# A nanobody against an ArsR family regulator

The target is an ArsR family transcriptional regulator from a Candidatus Woesearchaeota archaeon.

Target sequence: MPKIGEKKIKKIKEEVLALLYDSPMNPLFTSKIADEIIRDEEFTLKILKELYTDGLINEIKTNQTGREFLARRKWTLKPTVYAQYKQLINH

Starting nanobody, numbered sequentially along the chain: QVQLQESGGGLVQAGGSLRLSCAASGSISGIIIMGWYRQAPGKEREFVAGINLFDRTYYADSVKGRFTISRDNAKNTVYLQMNSLKPEDTAVYYCAVFDPDGDSDPSNPDGGFNYWGQGTQVTVSS

Backbone model:
């Protein structure tokens, strides 16, 4: 049984980044991203954590003053990342 | 701090080829885009090619189909293969990298690439 290859993971990561690029001022829930890329939420969360570790995206917690353990995570491109990609795409 | 070391510039006849290299060292783990810019005499610096950490590439229209950006597996060296060179490609070529959490570049107020090489001259003769 083959593992998901590095090339396929990179393409999935680019699909996620494209989705976030199209929504720069409206952070997206993990569940919404999973629906859009047609993957389960556990896999999608793993991809998002890798993108976060790579320095590309921010995690936005909904009001977390200790009240909502079930609050879903939202994700957005870092503003500087968005600005740089916008420049590269529209050169 | 990131240090960029460029190589591969020189003089070449029109229609010829050159391959530029740029090695990044220092605090490089946050770099998400590496690329090339160029500046001809009397002109503004312009984007040439870029590659992100997932190997998506970006090209200026003027070089599409002629130039190819790539990088090594360690992701700390970027290459620019320049084919079918024309006299208008004559410029100083700069390697640059973007780290969204890196030091600010005061010469680029709009948040562009924040670390730059010293540049290498490419001259294409008729």
């Amino acid at each position: 049984m083959p593992k998901i290859g590095e090339k396929k993971i990179k393409k999935i990561k680019e699909e996620v980044l494209a989705l976030l690029y199209d929504s720069p001022m409206n952070p997206l829930f993990t569940s919404k991203i999973a629906d859009e890329i047609i993957r389960d939420e556990e896999f999608t969360l793993k991809i998002l954590k890798e993108l976060y570790t790579d320095g590309l995206i921010n995690e936005i917690k909904t009001n977390q003053t200790g009240r909502e353990f079930l609050a879903r995570r939202k994700w957005t491109l870092k503003p500087t990342v968005y600005a740089q990609y916008k420049q590269l795409i529209n050169h | 701090q990131v240090q960029l070391q460029e190589s591969g510039g020189g003089l070449v006849q029109a229609g010829g080829s050159l391959r530029l290299s740029c090695a990044a060292s220092g605090s490089i783990s946050g770099i998400i885009i590496m690329g090339w810019y160029r500046q001809a005499p009397g002109k503004e610096r312009e984007f040439v090619a870029g590659i992100n950490l997932f190997d998506r590439t970006y090209y200026a229209d003027s070089v599409k189909g002629r130039f190819t950006i790539s990088r090594d597996n360690a992701k700390n060296t970027v290459y620019l293969q320049m084919n079918s060179l024309k006299p208008e490609d004559t410029a100083v070529y700069y390697c640059a990298v973007f780290d969204p959490d890196g030091d600010s570049d005061p010469s680029n107020p709009d948040g562009g690439f924040n670390y730059w090489g010293q540049g290498t001259q490419v001259t294409v003769s008729s």

Every structure here is computed, and every binding verdict is a prediction from a modeled interface rather than a measurement.

## CDR1 and CDR3 beside the target's V81 and Q84

Round 1 makes I32->R + G112->H, which is classified as strongly affinity-reducing in the prediction. No reliable pose emerges. In the starting design, our first template, CDR1's I32 rests on target L56 and V81, while CDR3's G112 grazes target Q84 and Q87. A charge against that hydrophobic pair may be costly, as may a ring in place of glycine.

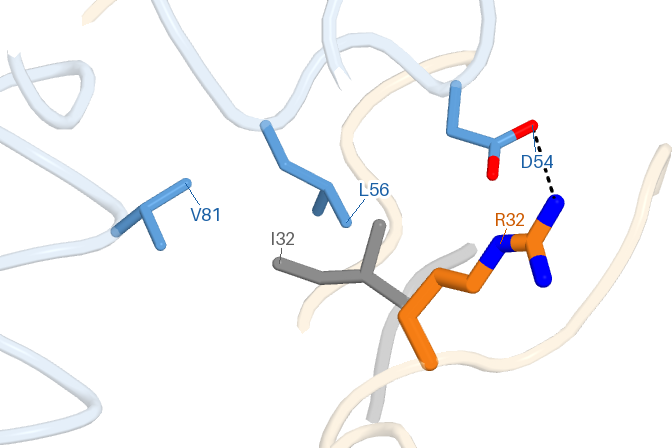
I32->R near target D54, L56 and V81, with the old side chain gray, the new one orange and target residues blue. Throughout, dashed lines are the polar contacts of just the one model drawn; the text counts only contacts that most of the models share.

In round 2, computed scoring places F98->Y + F113->L far below the template, with no dependable pose. Both phenylalanines belong to CDR3: F98 covers target T80, V81 and Q84, and F113 meets target Q84 and L88. Even these conservative changes may spoil the fit, though their effects cannot be separated.

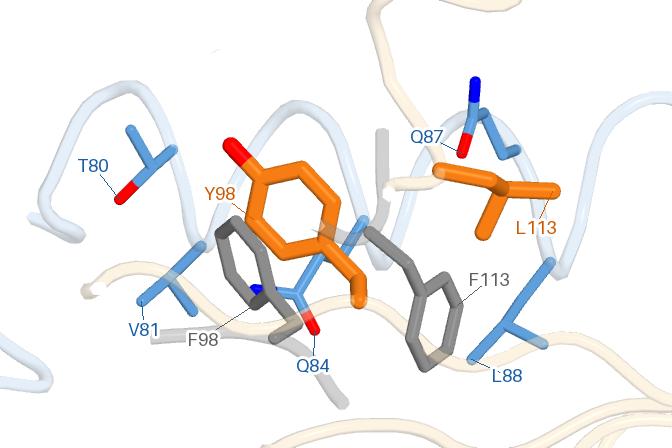
F98->Y + F113->L with target T80, V81, Q84, Q87 and L88.

With F98->V + P100->L in place for round 3, the target is predicted to be engaged far worse than by the template. The pose is unresolved. Both original residues touch target V81, and valine probably cannot span the surface that the F98 ring covers.

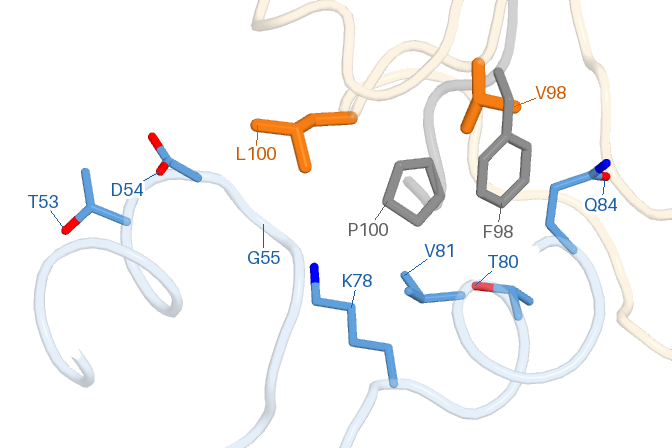
F98->V + P100->L, laid onto the template's pose, near target G55, T80, V81 and Q84.

## CDR2 and the aromatic contacts

Round 4, L53->Y + F54->Q, is classed as sharply reducing predicted affinity, and no trustworthy pose results. In the template, CDR2's L53 leans on target L56, and F54 nests among target K10, K13, E14, L17, L51 and L56. Leucines and the carbon stems of charged residues make a greasy site that plausibly suits glutamine poorly.

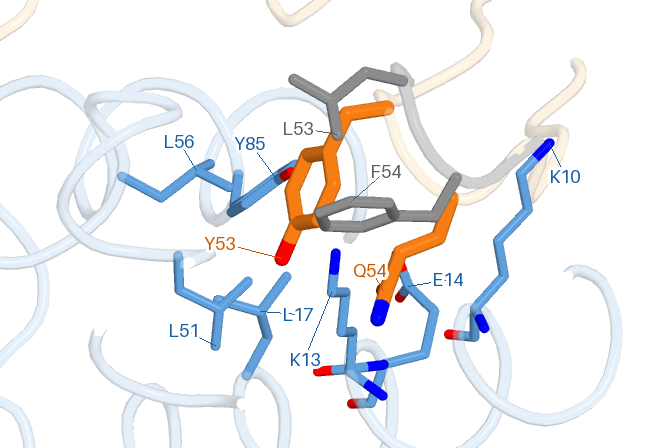
L53->Y + F54->Q, laid onto the template's pose, among target K13, E14, L17, L51 and L56.

Round 5 brings Y58->F + D110->N, which the computation places above the template. Without its hydroxyl, CDR2's residue 58 keeps target L88 but leaves Y85. CDR3's residue 110, previously without a steady contact, now brushes target Q87, and the binder's G112 backbone gains a hydrogen bond to target Q84. That bond may explain the gain, though neither change can be credited alone. This design becomes the template.

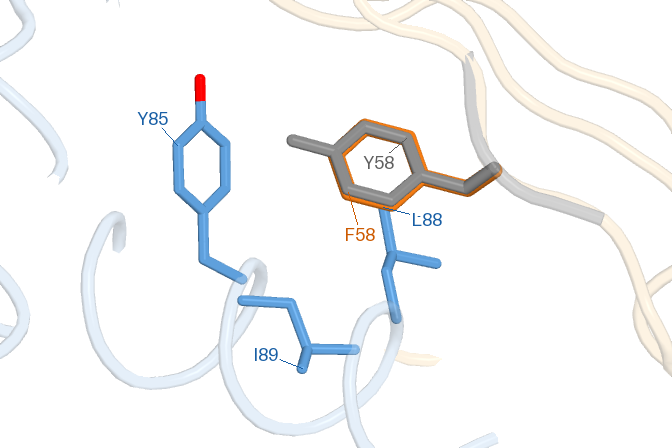
Y58->F beside target Y85, L88 and I89.

With F54->L + F113->L in round 6, modeled engagement is far worse than the template's, and no convincing pose is found. Leucine keeps the binder's position 54 hydrophobic but lacks the broad ring, suggesting that shape matters too. F113, which lies against target Q84, also loses its ring, so the cause is uncertain.

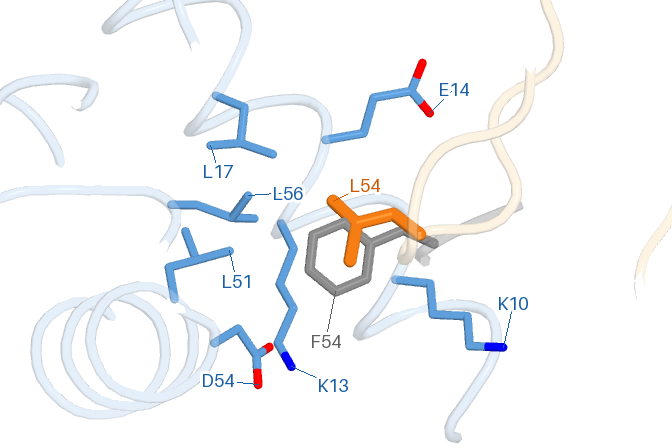
F54->L among target K10, K13, E14, L17, L51 and L56.

Round 7's F58->W + P100->I is classified as affinity-reducing in the model. Tryptophan adds target Y85 to the L88 contact, and the binder's R56 gains a salt bridge to target E14. However, residue 100 moves from target V81 to G55, binder I32 also leaves V81, and binder D101 loses its salt bridge to target K78. The larger ring's extra reach does not yield a better design in this pairing.

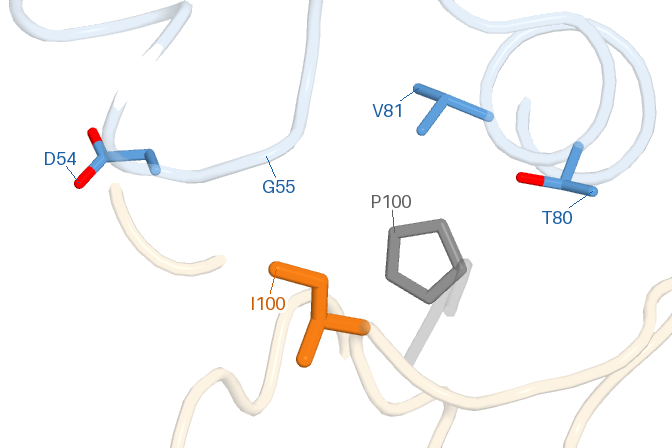
P100->I near target D54, G55, T80 and V81.

In round 8, the prediction puts F98->T + F113->M far below the template, without a credible pose. Both aromatic rings next to target Q84 are gone. Small, polar threonine seems a poor substitute over target T80 and V81, although methionine may contribute to the loss.

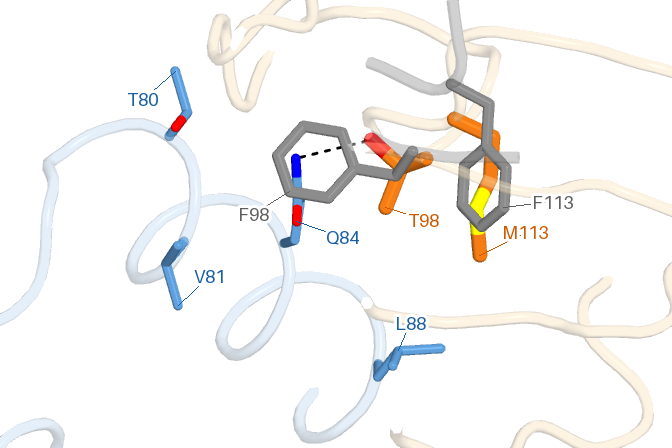
F98->T + F113->M with target T80, V81, Q84 and L88.

## Polar contacts and the loops around them

With R56->L + D101->N in round 9, the target is expected to be held far less well. CDR2's R56 lies along target E14 and I89, whereas leucine only skims E14. CDR3's salt bridge to target K78 becomes a hydrogen bond. Binder F58 picks up target Y85, but the bonds from binder N52 to target E14 and binder G112 to target Q84 disappear, as does L53's contact with target L56. Removing both charges appears to loosen the wider network.

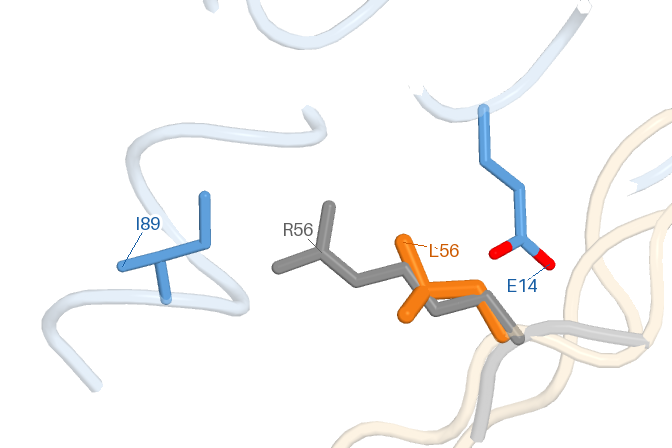
R56->L near target E14 and I89.

Round 10, P100->N + G111->T, falls in the strongly affinity-reducing class by prediction. N100 leaves target V81 to touch G55 and hydrogen-bond to the D54 backbone. T111 loses glycine's backbone bond to target Q87 and only grazes T80. Binder P106 reaches target P79, but I32, L53 and F98 lose target V81, L56 and T80, respectively. Replacing proline and glycine may reshape CDR3 at too high a cost.

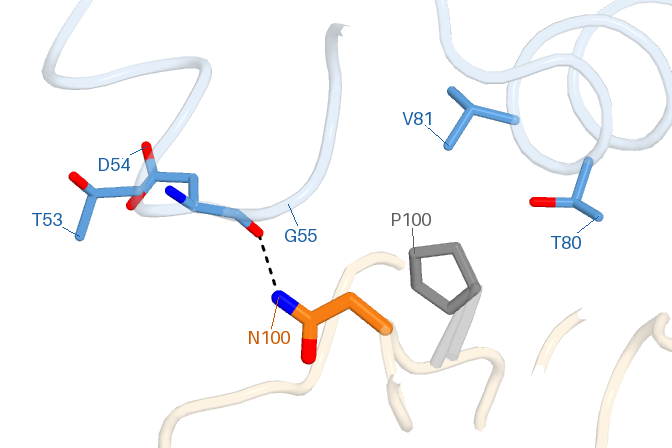
P100->N near target T53, D54, G55, T80 and V81.

Computed scoring of round 11's I32->L + P109->F places it far below the template. L32 keeps target L56 and V81 and adds Y85, but CDR3's residue 109 loses its backbone bond to target Q87 and finds no lasting contact. Although binder R56 forms a salt bridge with target E14, F54 loses E14, L53 loses target L56, and G112 loses its bond to target Q84. A disturbed CDR3 is one possible cause.

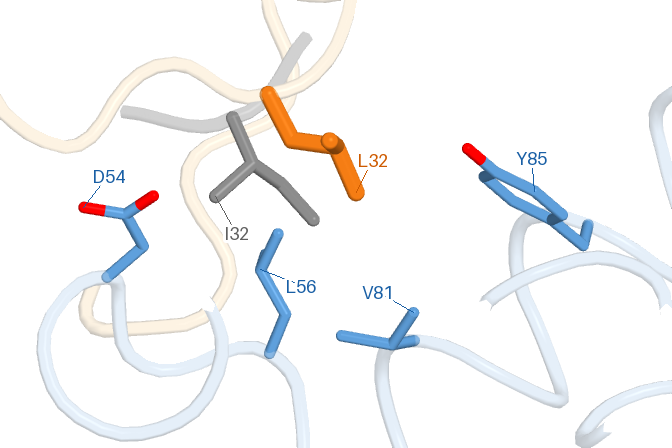
I32->L with target D54, L56, V81 and Y85.

## The face from the target's T80 to H91

With I33->Q + F98->R in round 12, predicted engagement is far worse, and the pose cannot be settled. CDR1's I33 sits on target Y85 and L88, and F98 on target T80, V81 and Q84. Both changes put polar groups where nonpolar side chains cover the helix, which probably disfavors burial.

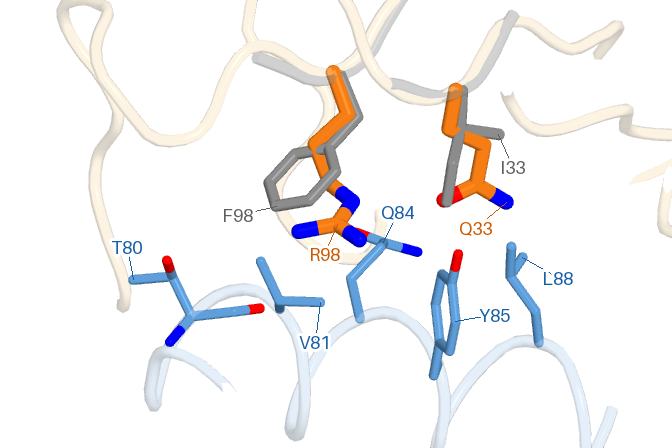
I33->Q + F98->R, laid onto the template's pose, along target T80, V81, Q84, Y85 and L88.

Round 13 makes N52->T + P100->L, classified as affinity-enhancing in the prediction. In CDR2, threonine retains the hydrogen bond to target E14 and trades the one to Y85 for packing, a dual role suited to its hydroxyl and methyl. L100 moves from target V81 to G55. Binder I33 gains target Q84, while I32 and F98 leave target V81 and L53 leaves target L56. These mixed contacts do not clearly explain the gain. Both changes enter the template.

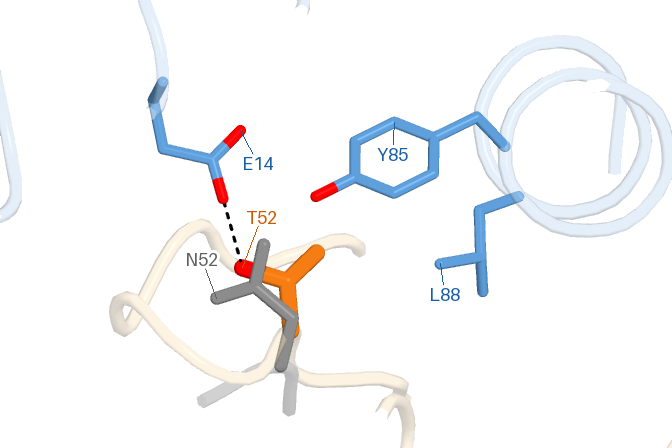
N52->T with target E14, Y85 and L88.

In round 14, the model ranks F98->V + L100->Y far below the template and offers no reliable pose. The template's F98 covers target T80 and Q84, and its L100 touches target G55. As in round 3, valine at 98 accompanies a large drop, and a ring at 100 does not make up for it.

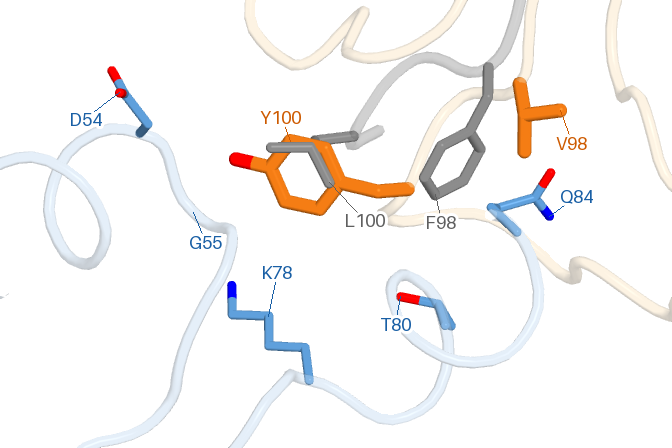
F98->V + L100->Y, laid onto the template's pose, near target D54, G55, K78, T80 and Q84.

With D99->A + S104->K in round 15, the target is predicted to be engaged about as well as by the template. CDR3's position 99 has no steady contact either way. K104 settles against target T80, which serine only brushes, and binder F98 regains target V81. These additions seem to count for little, and the template stays.

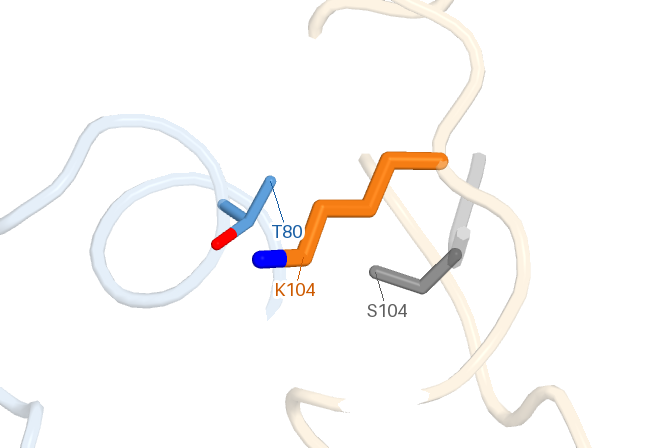
S104->K beside target T80.

Round 16's Y59->N + F98->D is classed as strongly lowering predicted affinity. CDR2's residue 59 loses its backbone bond to target H91. D98 touches and hydrogen-bonds to target Q84 but gives up T80, and binder G112 loses its own bond to Q84. One new polar bond apparently cannot repay the lost ring and backbone contacts.

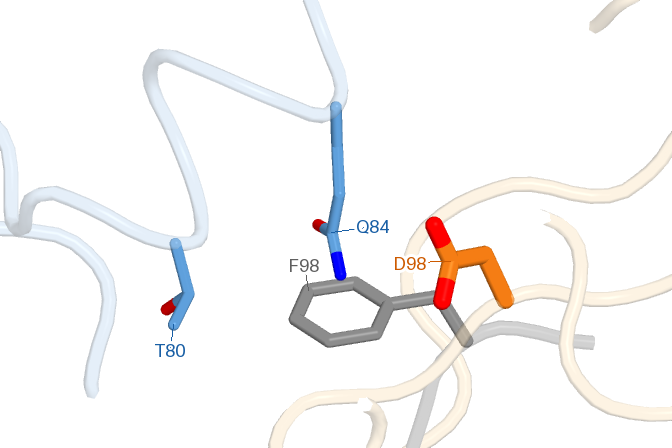
F98->D with target T80 and Q84.

Computed scoring of F58->N + F113->K in round 17 puts it far below the template, and the pose shifts. F58 covers target L88 and I89; asparagine keeps L88 and bonds to its backbone, leaving I89 to binder R56. F113 only grazes target Q84, and K113 makes no steady contact. The bond from binder G112 to Q84 is lost too. The hydrophobic patch may need a ring to hold the binder in position.

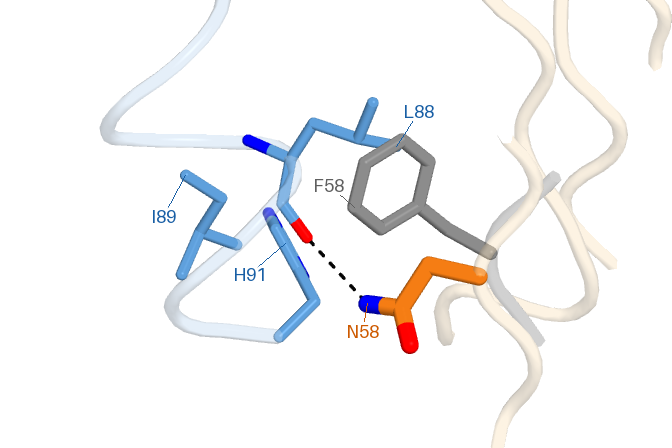
F58->N near target L88, I89 and H91.

With L100->K + F113->K in round 18, modeled engagement is better than the template's. K100 only skims target T53, D54 and G55, where leucine rests on G55. K113 now lies along target Q84 and hydrogen-bonds to Q84 and Q87, a natural role for a long chain with a donor tip. The contrast with round 17 suggests that these bonds depend on the pose, perhaps one held by F58. This pair is carried into the template.

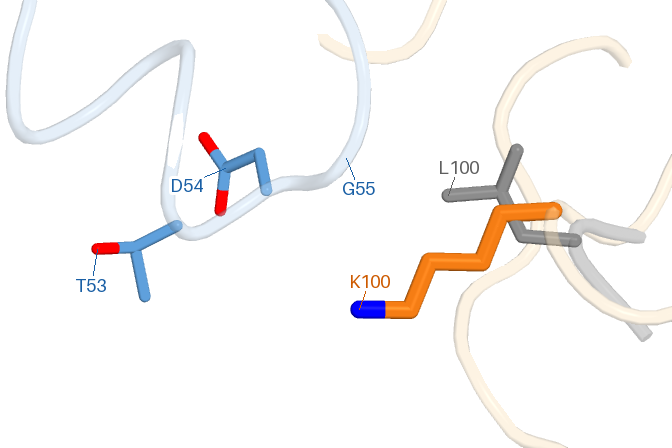
L100->K near target T53, D54 and G55.

## CDR1 and CDR2 around the target's L56

Round 19, I32->F + F54->V, is classified as strongly affinity-reducing in the prediction. F32 extends from target L56 to V81, Q84 and Y85, but V54 keeps only target K13, E14 and L17, losing K10, L51 and L56. Binder R56 gains a salt bridge to target E14, and F58 and K100 add packing. However, binder T52 loses its bond to E14, and G112 and K113 lose theirs to target Q84. Added contacts seem unable to offset these losses and an underfilled site at 54.

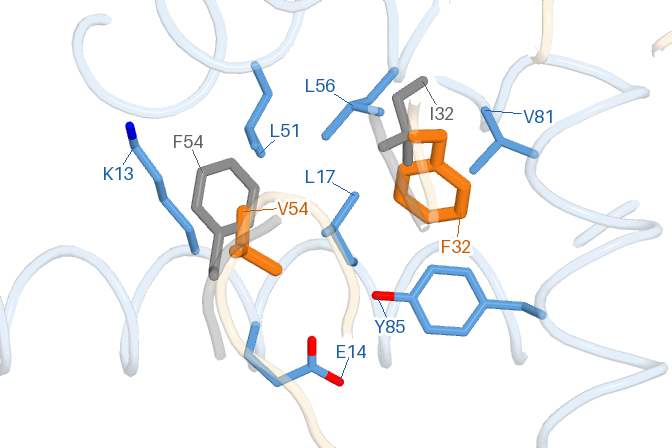
I32->F + F54->V with target K13, E14, L17, L51, L56, V81 and Y85.

## What this target wants

The best design comes from round 18 and differs from the start by N52->T + Y58->F + P100->K + D110->N + F113->K. It is predicted to bind far better than the start, with a confidently modeled interface.

Final sequence: QVQLQESGGGLVQAGGSLRLSCAASGSISGIIIMGWYRQAPGKEREFVAGITLFDRTFYADSVKGRFTISRDNAKNTVYLQMNSLKPEDTAVYYCAVFDKDGDSDPSNPNGGKNYWGQGTQVTVSS

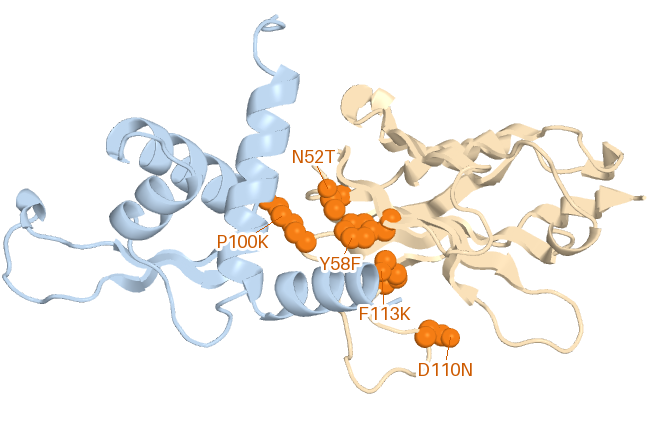
The whole final complex, with the target pale blue, the binder pale orange and side chains that differ from the start as orange spheres.

Because every round makes two changes, the preferences of single positions remain inferences. The predictions favor phenylalanine at binder position 54, filling the site around target L17, L51 and L56, and at 98, over target T80 and Q84. Every variant replacing either ring fares far worse, even with leucine at 54 or tyrosine at 98.

They also favor nonpolar cover from the binder's I32 on target L56, I33 on Q84 and L88, F58 on L88 and I89, and the untested framework F47 on L88 and H91.

Around this packing, the favored binder has T52 hydrogen-bonded to target E14, R56 alongside E14, D55 paired with target K10, and the Y59 backbone bonded to target H91. In CDR3, the G112 backbone bonds to target Q84, and K113 reaches both Q84 and Q87. Position 100 can take leucine or lysine, depending on the accompanying changes.

The predictions argue against shrinking the rings at 54 and 98, placing polar groups on the hydrophobic patches, and adding bulk at the expense of the bonds to target E14 and Q84.